The target is a HicA-like toxin from Pipefishvirus; the sequence shown may be one domain of a larger protein. HicA toxins are typically RNA-cutting partners in toxin-antitoxin systems. The binder is a nanobody, a single antibody domain that meets its target mainly through three loops, CDR1, CDR2 and CDR3. Structures and outcomes here are all computed: each result is a predicted change in binding, not a laboratory measurement. Residues are numbered sequentially along each chain shown.

Target sequence: MSRRRGMSKECQDLIAMAENAGATVEKSKRNGHYKVYVEGRMIAVIASSASDWRSVKNTIANLRRGGLDI
Starting nanobody: QVQLVESGGGLVQAGGSLRLSCAASGSGYRILAWGWYRQAPGKQRELVAAIILEIMGKYADSVKGRFTLSRDNAKNTVYLQMNSLKPEDTAVYYCNVWTINDYWGQGTQVTVSS

Here is the predicted structure of the unmutated complex.
Amino acid sequence: MSRRRGMSKECQDLIAMAENAGATVEKSKRNGHYKVYVEGRMIAVIASSASDWRSVKNTIANLRRGGLDI
Amino acid sequence: QVQLVESGGGLVQAGGSLRLSCAASGSGYRILAWGWYRQAPGKQRELVAAIILEIMGKYADSVKGRFTLSRDNAKNTVYLQMNSLKPEDTAVYYCNVWTINDYWGQGTQVTVSS
């Protein structure tokens, strides 16, 4: 995994969307990924470099499947 | 569950412009992505332009700088503004809506004469 200095806009937006819908988002110490939790259950992982079309769609699908009202 | 009404297609001379519209109706669903695809005779359907929420947009290389996708969330409608049209843009254009399930319009013909 390559390390990045910043977070992609897409990653920022996905995190904001998840938090606004009631999820808790925690940054992984080791790989710059963000773990998304609802009621203690991890429902998705968002890469800090998330900018690929398929990756963004898959993340959104996982968030909805995990119960977020999005 | 989602019904799509496409409009705006037609015949236009090369160099001209058209604006396609796609209005979605239905209840109980949130639209996560809008797209326009096209299919020319003898070719596979291809992505023209799409957008996911406020997160990401994508254009085919062949239309960048000429086509603009926009949304009117209040009207639940997506538009494709097509400028500097070329004969190669001739195709049936399909609206696509993604709610986790894909929904497709019936298609609207765009014909660009030389």
């Amino acid at each position: 995994m390559s390390r990045r200095r910043g977070m992609s806009k897409e990653c920022q937006d996905l995190i904001a969307m998840a938090e606004n819908a009631g999820a808790t988002v925690e940054k992984s110490k080791r790989n710059g990924h963000y773990k998304v939790y609802v009621e203690g259950r991890m429902i998705a992982v968002i890469a800090s470099s998330a900018s690929d079309w398929r990756s963004v769609k898959n993340t959104i699908a996982n968030l909805r499947r995990g119960g977020l009202d999005i | 569950q989602v019904q799509l009404v496409e409009s705006g297609g037609g015949l236009v001379q090369a160099g001209g412009s058209l604006r396609l519209s796609c209005a979605a109706s239905g209840s109980g669903y949130r639209i996560l992505a809008w797209g326009w695809y096209r299919q020319a005779p003898g070719k596979q359907r291809e992505l023209v332009a799409a957008i996911i929420l406020e997160i990401m947009g994508k254009y085919a290389d062949s239309v960048k700088g000429r086509f603009t996708l926009s949304r009117d969330n209040a009207k639940n409608t997506v538009y494709l503004q097509m400028n500097s049209l070329k004969p190669e843009d001739t195709a049936v254009y399909y609206c696509n809506v993604w709610t986790i399930n894909d929904y497709w319009g019936q298609g609207t013909q765009v014909t660009v004469s030389s």

In the starting model, the nanobody lies across two helical stretches of the target. CDR2 does much of the work. Its Ile55 sits against the target's Glu10, Asp13, Leu14 and Met17, while Ile52 meets Trp53, Val56 and Lys57. Met56 spans both regions, and Ala50 and Lys58 touch Trp53. In CDR1, Leu32 rests on the target's Ile60 and Arg64, and Arg30 on Ile70. In CDR3, Trp98 covers Lys57 and Ile60, Ile100 covers Ala61 and Arg64, and the backbone of Thr99 hydrogen-bonds to Arg64. The site is thus a greasy strip edged with charge. Each trial below is compared with the current lead, the best design up to that point.

## Trial 1: Trp98 and Ile100

This trial places phenylalanine in place of Trp98 and valine in place of Ile100, both in CDR3. The pair is predicted to be very harmful, so the starting design remains the current lead. Trp98 had covered the target's Lys57 and Ile60, and Ile100 its Ala61 and Arg64. With both changed, the model finds no reliable placement for the binder, so no new contacts can be read. Valine is shorter than isoleucine and may cover the helix less well, but the two changes are not separated here.

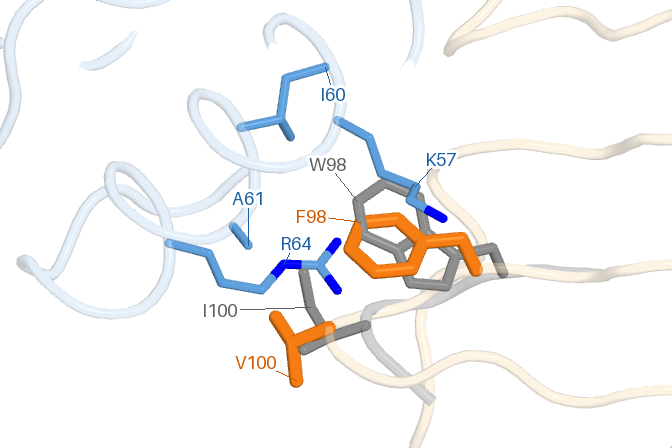
Phenylalanine in place of Trp98 and valine in place of Ile100, with the old side chains in gray, the new ones in orange and the target's Lys57, Ile60, Ala61 and Arg64 in blue. Here and below, any dashes link polar atoms that lie close in one sampled model; the text goes by what most predictions agree on, which may be fewer bonds.

## Trial 2: Ala50 and Leu53

Here CDR2 receives valine in place of Ala50 and lysine in place of Leu53. Predicted binding is stronger, and the double change becomes the current lead. Val50 stays on the target's Trp53, where Leu47 of the nanobody framework now joins it. Leu53 had only grazed Met17 and Ile60; Lys53 makes a firmer contact with Met17. Leu32 gives up Arg64 in exchange. Valine's larger nonpolar surface probably suits Trp53 better than alanine's, though the share owed to each change is unknown.

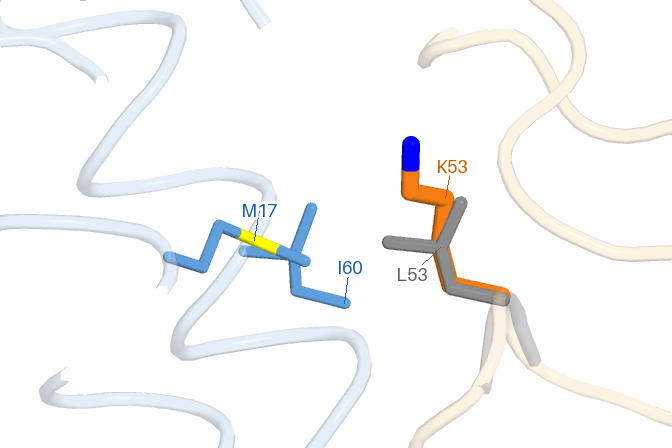
Lysine in place of Leu53, beside the target's Met17 and Ile60.

## Trial 3: Ile52 and Ile100

Serine in place of Ile52 is combined with leucine in place of Ile100. The result is a large predicted loss, and the current lead is kept. Ile52 had lain against the target's Trp53, Val56 and Lys57; Ser52 holds no lasting contact with the target. Leu100 keeps Ala61 but loses Arg64. Binder residue Asp102 gains a salt bridge with Lys57, yet Leu32, Lys53 and Ile55 each lose a contact. Small, polar serine is likely a poor filler for a greasy spot, although the role of Leu100 stays open.

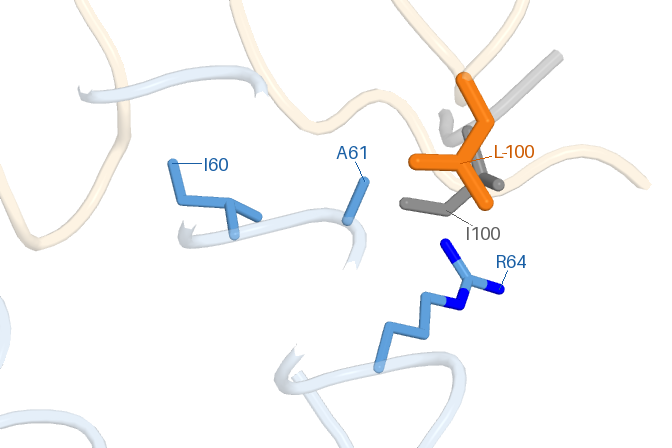
Leucine in place of Ile100, with the target's Ile60, Ala61 and Arg64.

## Trial 4: Arg30 and Ile55

The changes are methionine in place of Arg30, in CDR1, and lysine in place of Ile55, in CDR2. Predicted affinity is far lower, and the current lead stands. In that lead, Arg30 forms a salt bridge with the target's Asp69, and Ile55 nestles among Glu10, Asp13, Leu14 and Met17. The changed binder has no dependable modelled position, so its contacts cannot be compared. Lysine may find acidic partners here, but its charge is probably costly beside Leu14 and Met17. The pair leaves the blame undivided.

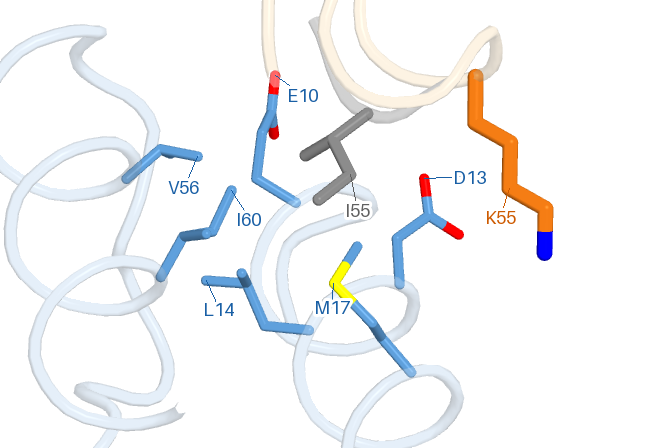
Lysine in place of Ile55, surrounded by the target's Glu10, Asp13, Leu14, Met17, Val56 and Ile60.

## Trial 5: Lys58

Methionine in place of Lys58, near the end of CDR2, is tried alone. It is predicted to be very harmful, and the current lead does not change. Lys58 had touched only the target's Trp53, whereas Met58 reaches Glu10, Asp52, Trp53 and Val56. The rest of the interface shifts: Ile52 loses Val56 and Lys57, and Leu32 loses Ile60. More contacts at one position therefore do not mean better predicted binding. One plausible cost is the loss of a positive charge near the acidic Glu10 and Asp52.

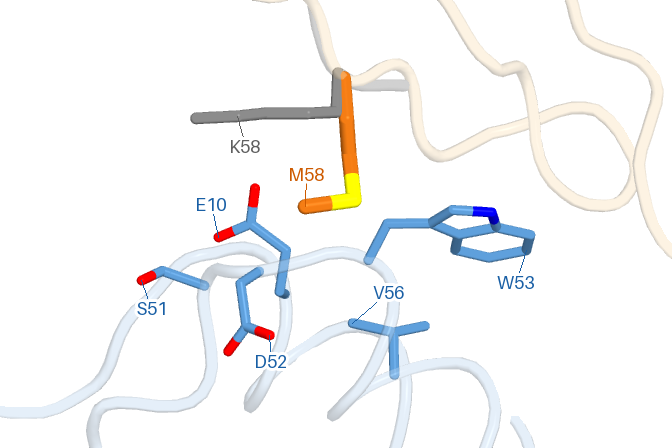
Methionine in place of Lys58, with the old binder laid onto the new pose and the target's Glu10, Ser51, Asp52, Trp53 and Val56 shown.

## Trial 6: Ile52 and Ile100

Leucine in place of Ile52 is paired with tyrosine in place of Ile100. Together they are predicted to be harmless, with essentially no change, and the current lead is retained. Leu52 keeps the target's Trp53 but trades Val56 and Lys57 for Met17 and Ile60. Tyr100 keeps Ala61 and Arg64, adds Ile60 and Ile70, and hydrogen-bonds to the backbone of Ile70. Elsewhere, Lys58 gains a salt bridge with Glu10, while Leu32, Lys53 and Ile55 each lose a contact. These gains and losses may roughly cancel.

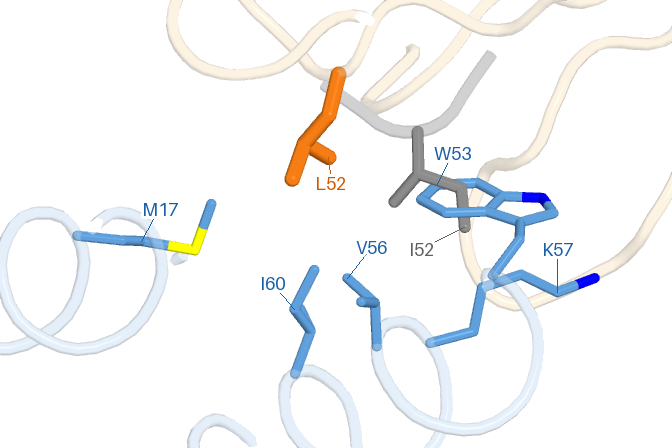
Leucine in place of Ile52, with the target's Met17, Trp53, Val56, Lys57 and Ile60.

## Trial 7: Ile52

Threonine in place of Ile52 is the only change. It brings a large predicted loss, so the current lead holds. Ile52 had covered the target's Trp53, Val56 and Lys57, and with threonine the model no longer settles on a trustworthy arrangement. Threonine is branched like isoleucine but shorter and more polar, which probably makes it a weaker partner for this nonpolar surface.

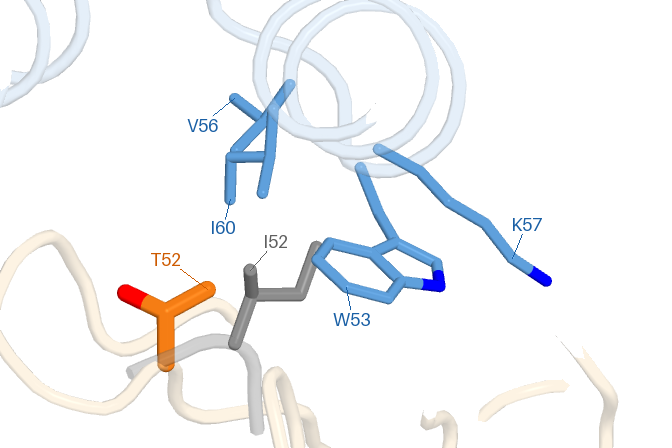
Threonine in place of Ile52, near the target's Trp53, Val56, Lys57 and Ile60.

## Trial 8: Leu32

In CDR1, isoleucine takes the place of Leu32. Predicted affinity is higher, and this version becomes the current lead. Leu32 had touched only the target's Ile60; Ile32 touches Lys57, Ile60, Ala61 and Arg64. The backbone of Arg30 also gains a hydrogen bond to Arg64. There are costs: Trp98 leaves Ile60, Ile100 leaves Arg64, and Lys53, now touching Ile60, comes near the like-charged Arg64. Since leucine and isoleucine are equally greasy, the benefit probably comes from side-chain shape.

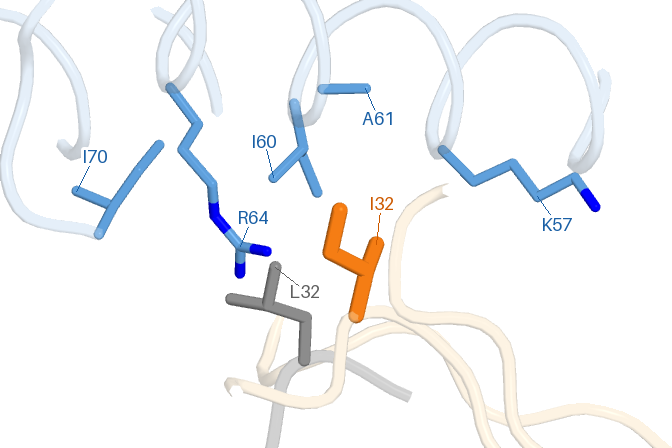
Isoleucine in place of Leu32, with the target's Lys57, Ile60, Ala61, Arg64 and Ile70.

## Trial 9: Trp98 and Thr99

CDR3 now carries phenylalanine in place of Trp98 and aspartate in place of Thr99. Predicted binding is about level, and the current lead stays in place. Phe98 keeps the contacts Trp98 has in this lead, with the target's Lys57 and Ala61. Position 99 still hydrogen-bonds to Arg64 through its backbone, which may be why its side chain matters little. Ile100 regains Arg64, and Ile55 loses Leu14.

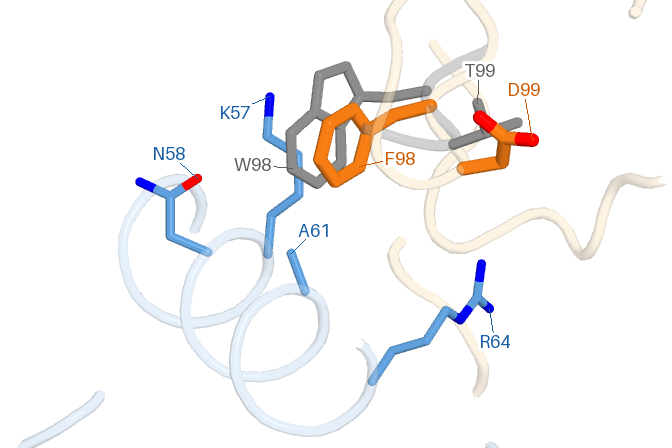
Phenylalanine in place of Trp98 and aspartate in place of Thr99, with the target's Lys57, Asn58, Ala61 and Arg64.

## Trial 10: Trp98 and Ile100

Phenylalanine in place of Trp98 comes with leucine in place of Ile100. The outcome is a predicted gain, and the pair joins the current lead. Phe98 again holds the target's Lys57 and Ala61. Ile100 had touched Ala61 alone, while Leu100 also reaches Arg64 and Arg65. Ala33 gains Lys57, as Ile32 loses it and Ile55 loses Leu14. The wider reach of Leu100 is a likely contributor, but the pair is not separated.

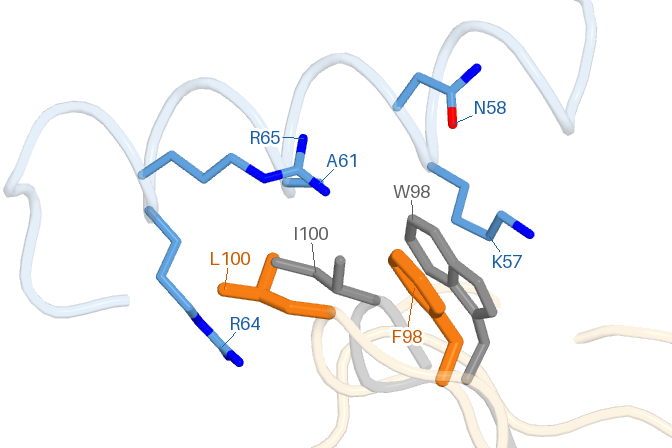
Leucine in place of Ile100 and phenylalanine in place of Trp98, with the target's Lys57, Asn58, Ala61, Arg64 and Arg65.

## Trial 11: Ile55 and Leu100

Leucine replaces Ile55 in CDR2, and isoleucine returns in place of Leu100 in CDR3. Predicted binding is weaker, and the current lead is unchanged. Leu55 picks up the target's Leu14 but drops Glu10 and Val56, keeping Asp13 and Met17. Ile100 retains Ala61, Arg64 and Arg65. The visible difference is therefore at position 55, where leucine's shape may fit less well, but the contacts cannot rule out a cost at position 100.

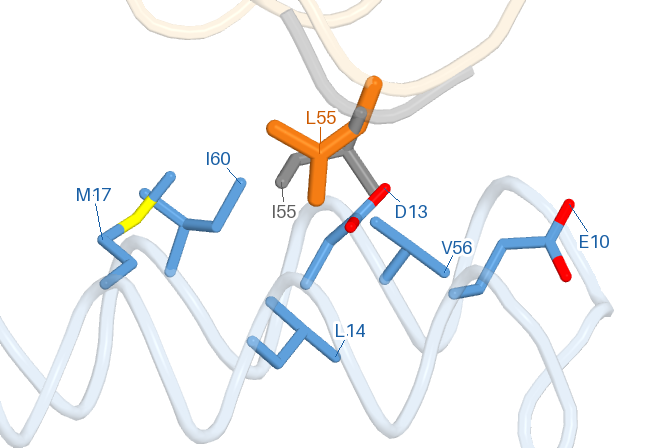
Leucine in place of Ile55, with the target's Glu10, Asp13, Leu14, Met17, Val56 and Ile60.

## Trial 12: Arg30

Serine in place of Arg30 is tested alone in CDR1. The change is predicted to be neutral, and the current lead is kept. Arg30 has a salt bridge with the target's Asp69 and contacts with Arg64 and Ile70, but it also brings its positive charge close to Arg64. Ser30 keeps the backbone hydrogen bond to Arg64, and its side chain bonds to Arg64 and to the backbone of Ile70. Losing the salt bridge may be offset by relief from the like charge.

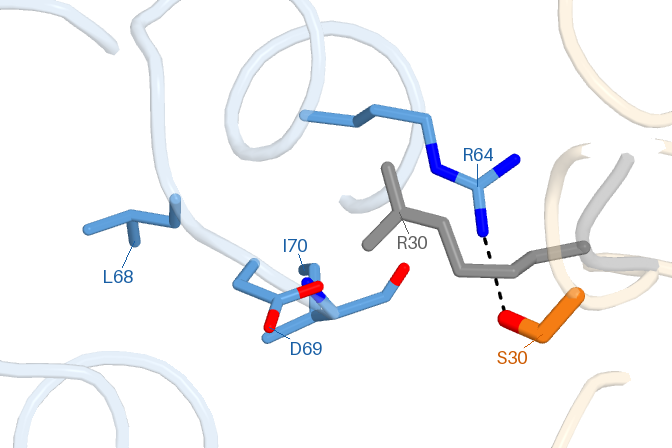
Serine in place of Arg30, with the target's Arg64, Leu68, Asp69 and Ile70.

## Trial 13: Lys53 and Ile55

Two CDR2 changes are made: leucine in place of Lys53 and tyrosine in place of Ile55. They are predicted to be very harmful together, and the current lead survives. Leu53 keeps the target's Met17 and Ile60 but loses the side-chain hydrogen bond that Lys53 makes to the backbone of Ile70. Tyr55 keeps only Met17, where Ile55 also meets Glu10, Asp13 and Val56. Tyrosine's bulky ring probably fits this spot poorly, though the lost lysine may also count.

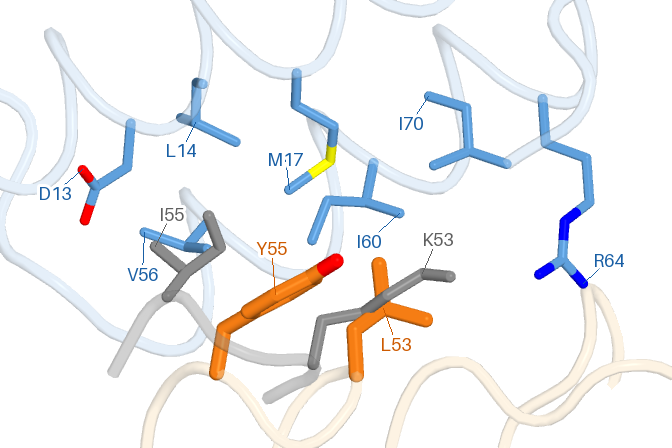
Tyrosine in place of Ile55 and leucine in place of Lys53, with the target's Asp13, Leu14, Met17, Val56, Ile60, Arg64 and Ile70.

## Trial 14: Arg30 and Thr99

Glycine in place of Arg30 is joined by aspartate in place of Thr99. No real change in predicted affinity follows, and the current lead remains. Gly30 gives up every side-chain contact, including the salt bridge with the target's Asp69, but also removes the positive charge near Arg64. Both positions keep their backbone hydrogen bonds to Arg64, which may preserve what matters most here. Tyr29 also moves into contact with Arg64.

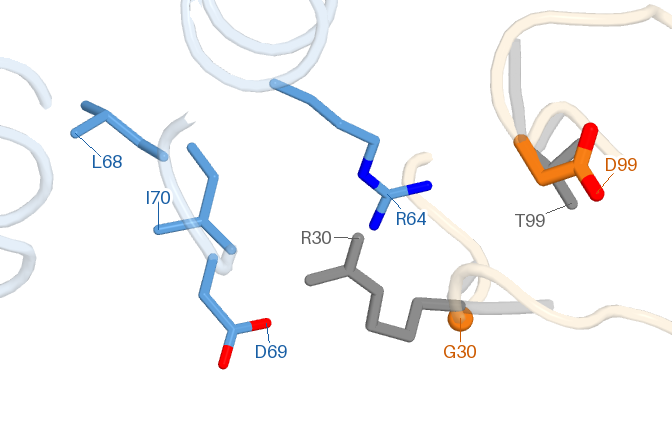
Glycine in place of Arg30 and aspartate in place of Thr99, with the target's Arg64, Leu68, Asp69 and Ile70.

## Trial 15: Ala33 and Leu100

Asparagine in place of Ala33, in CDR1, accompanies phenylalanine in place of Leu100, in CDR3. Predicted affinity is much lower, and the current lead is not replaced. Yet Asn33 still touches the target's Lys57, Phe100 still touches Ala61, Arg64 and Arg65, and Ile32 even gains Lys57. The contacts do not explain this loss, nor do they show which change causes it.

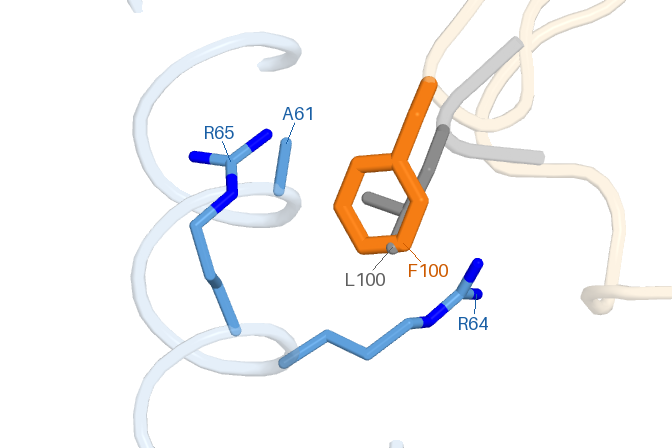
Phenylalanine in place of Leu100, with the target's Ala61, Arg64 and Arg65.

## Trial 16: Ile52 and Ile55

Phenylalanine in place of Ile52 and valine in place of Ile55 alter the center of CDR2. The predicted loss is large, and the current lead stays as it is. Phe52 keeps the target's Trp53, Val56 and Lys57 and adds Ile60. Val55 only brushes Asp13 and Met17, losing Glu10 and Val56, and Met56 lets go of Trp53 and Val56. Valine is probably too short to fill the place of Ile55, but phenylalanine is not cleared of blame.

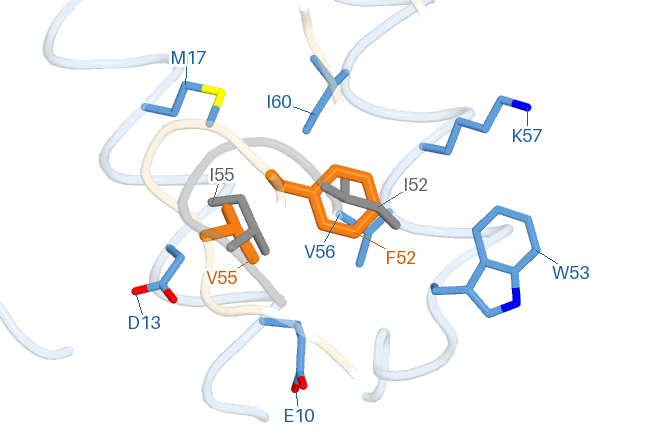
Phenylalanine in place of Ile52 and valine in place of Ile55, with the target's Glu10, Asp13, Met17, Trp53, Val56, Lys57 and Ile60.

## The final design

The best design is the lead established in Trial 10. It carries Ile32, Val50, Lys53, Phe98 and Leu100, and its predicted binding is far stronger than that of the starting nanobody.

Final nanobody: QVQLVESGGGLVQAGGSLRLSCAASGSGYRIIAWGWYRQAPGKQRELVAVIIKEIMGKYADSVKGRFTLSRDNAKNTVYLQMNSLKPEDTAVYYCNVFTLNDYWGQGTQVTVSS

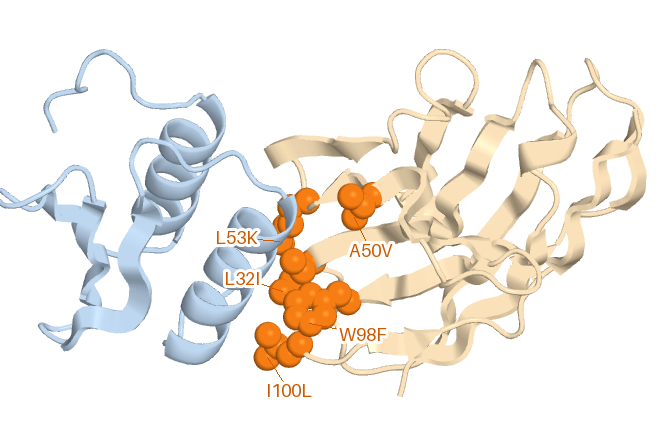
The whole final complex, with the target in pale blue, the binder in pale orange and the side chains that differ from the start as orange spheres.

## What this target wants from a binder

The predictions favor a nonpolar core in CDR2. Position 52 faces the target's Trp53, Val56 and Lys57 and calls for a greasy side chain: threonine alone is very harmful, and serine fails in a pair, while leucine is tolerated alongside Tyr100. Isoleucine is the best choice seen at position 55, between the target's two helical stretches. Lysine, leucine, tyrosine and valine all appear in losing pairs there, so the case is consistent but not isolated.

Around that core, Val50 against Trp53 and Lys53 near Met17, Ile60 and the backbone of Ile70 are favored as a pair. Lys58 is worth keeping, since methionine there is harmful on its own. In CDR1, isoleucine at position 32 is a clear predicted improvement over leucine. Position 30 is forgiving: serine is neutral alone, and glycine is neutral beside Asp99.

In CDR3, Phe98 with Leu100 is the favored pair over Lys57, Ala61, Arg64 and Arg65. Position 99 mainly offers its backbone to Arg64 and accepts threonine or aspartate. Position 100 is harder to read: tyrosine is tolerated in one pair, while valine and phenylalanine occur in very harmful ones. The predictions advise against polar side chains at position 52, against disturbing Ile55, and against judging a change by its number of contacts alone.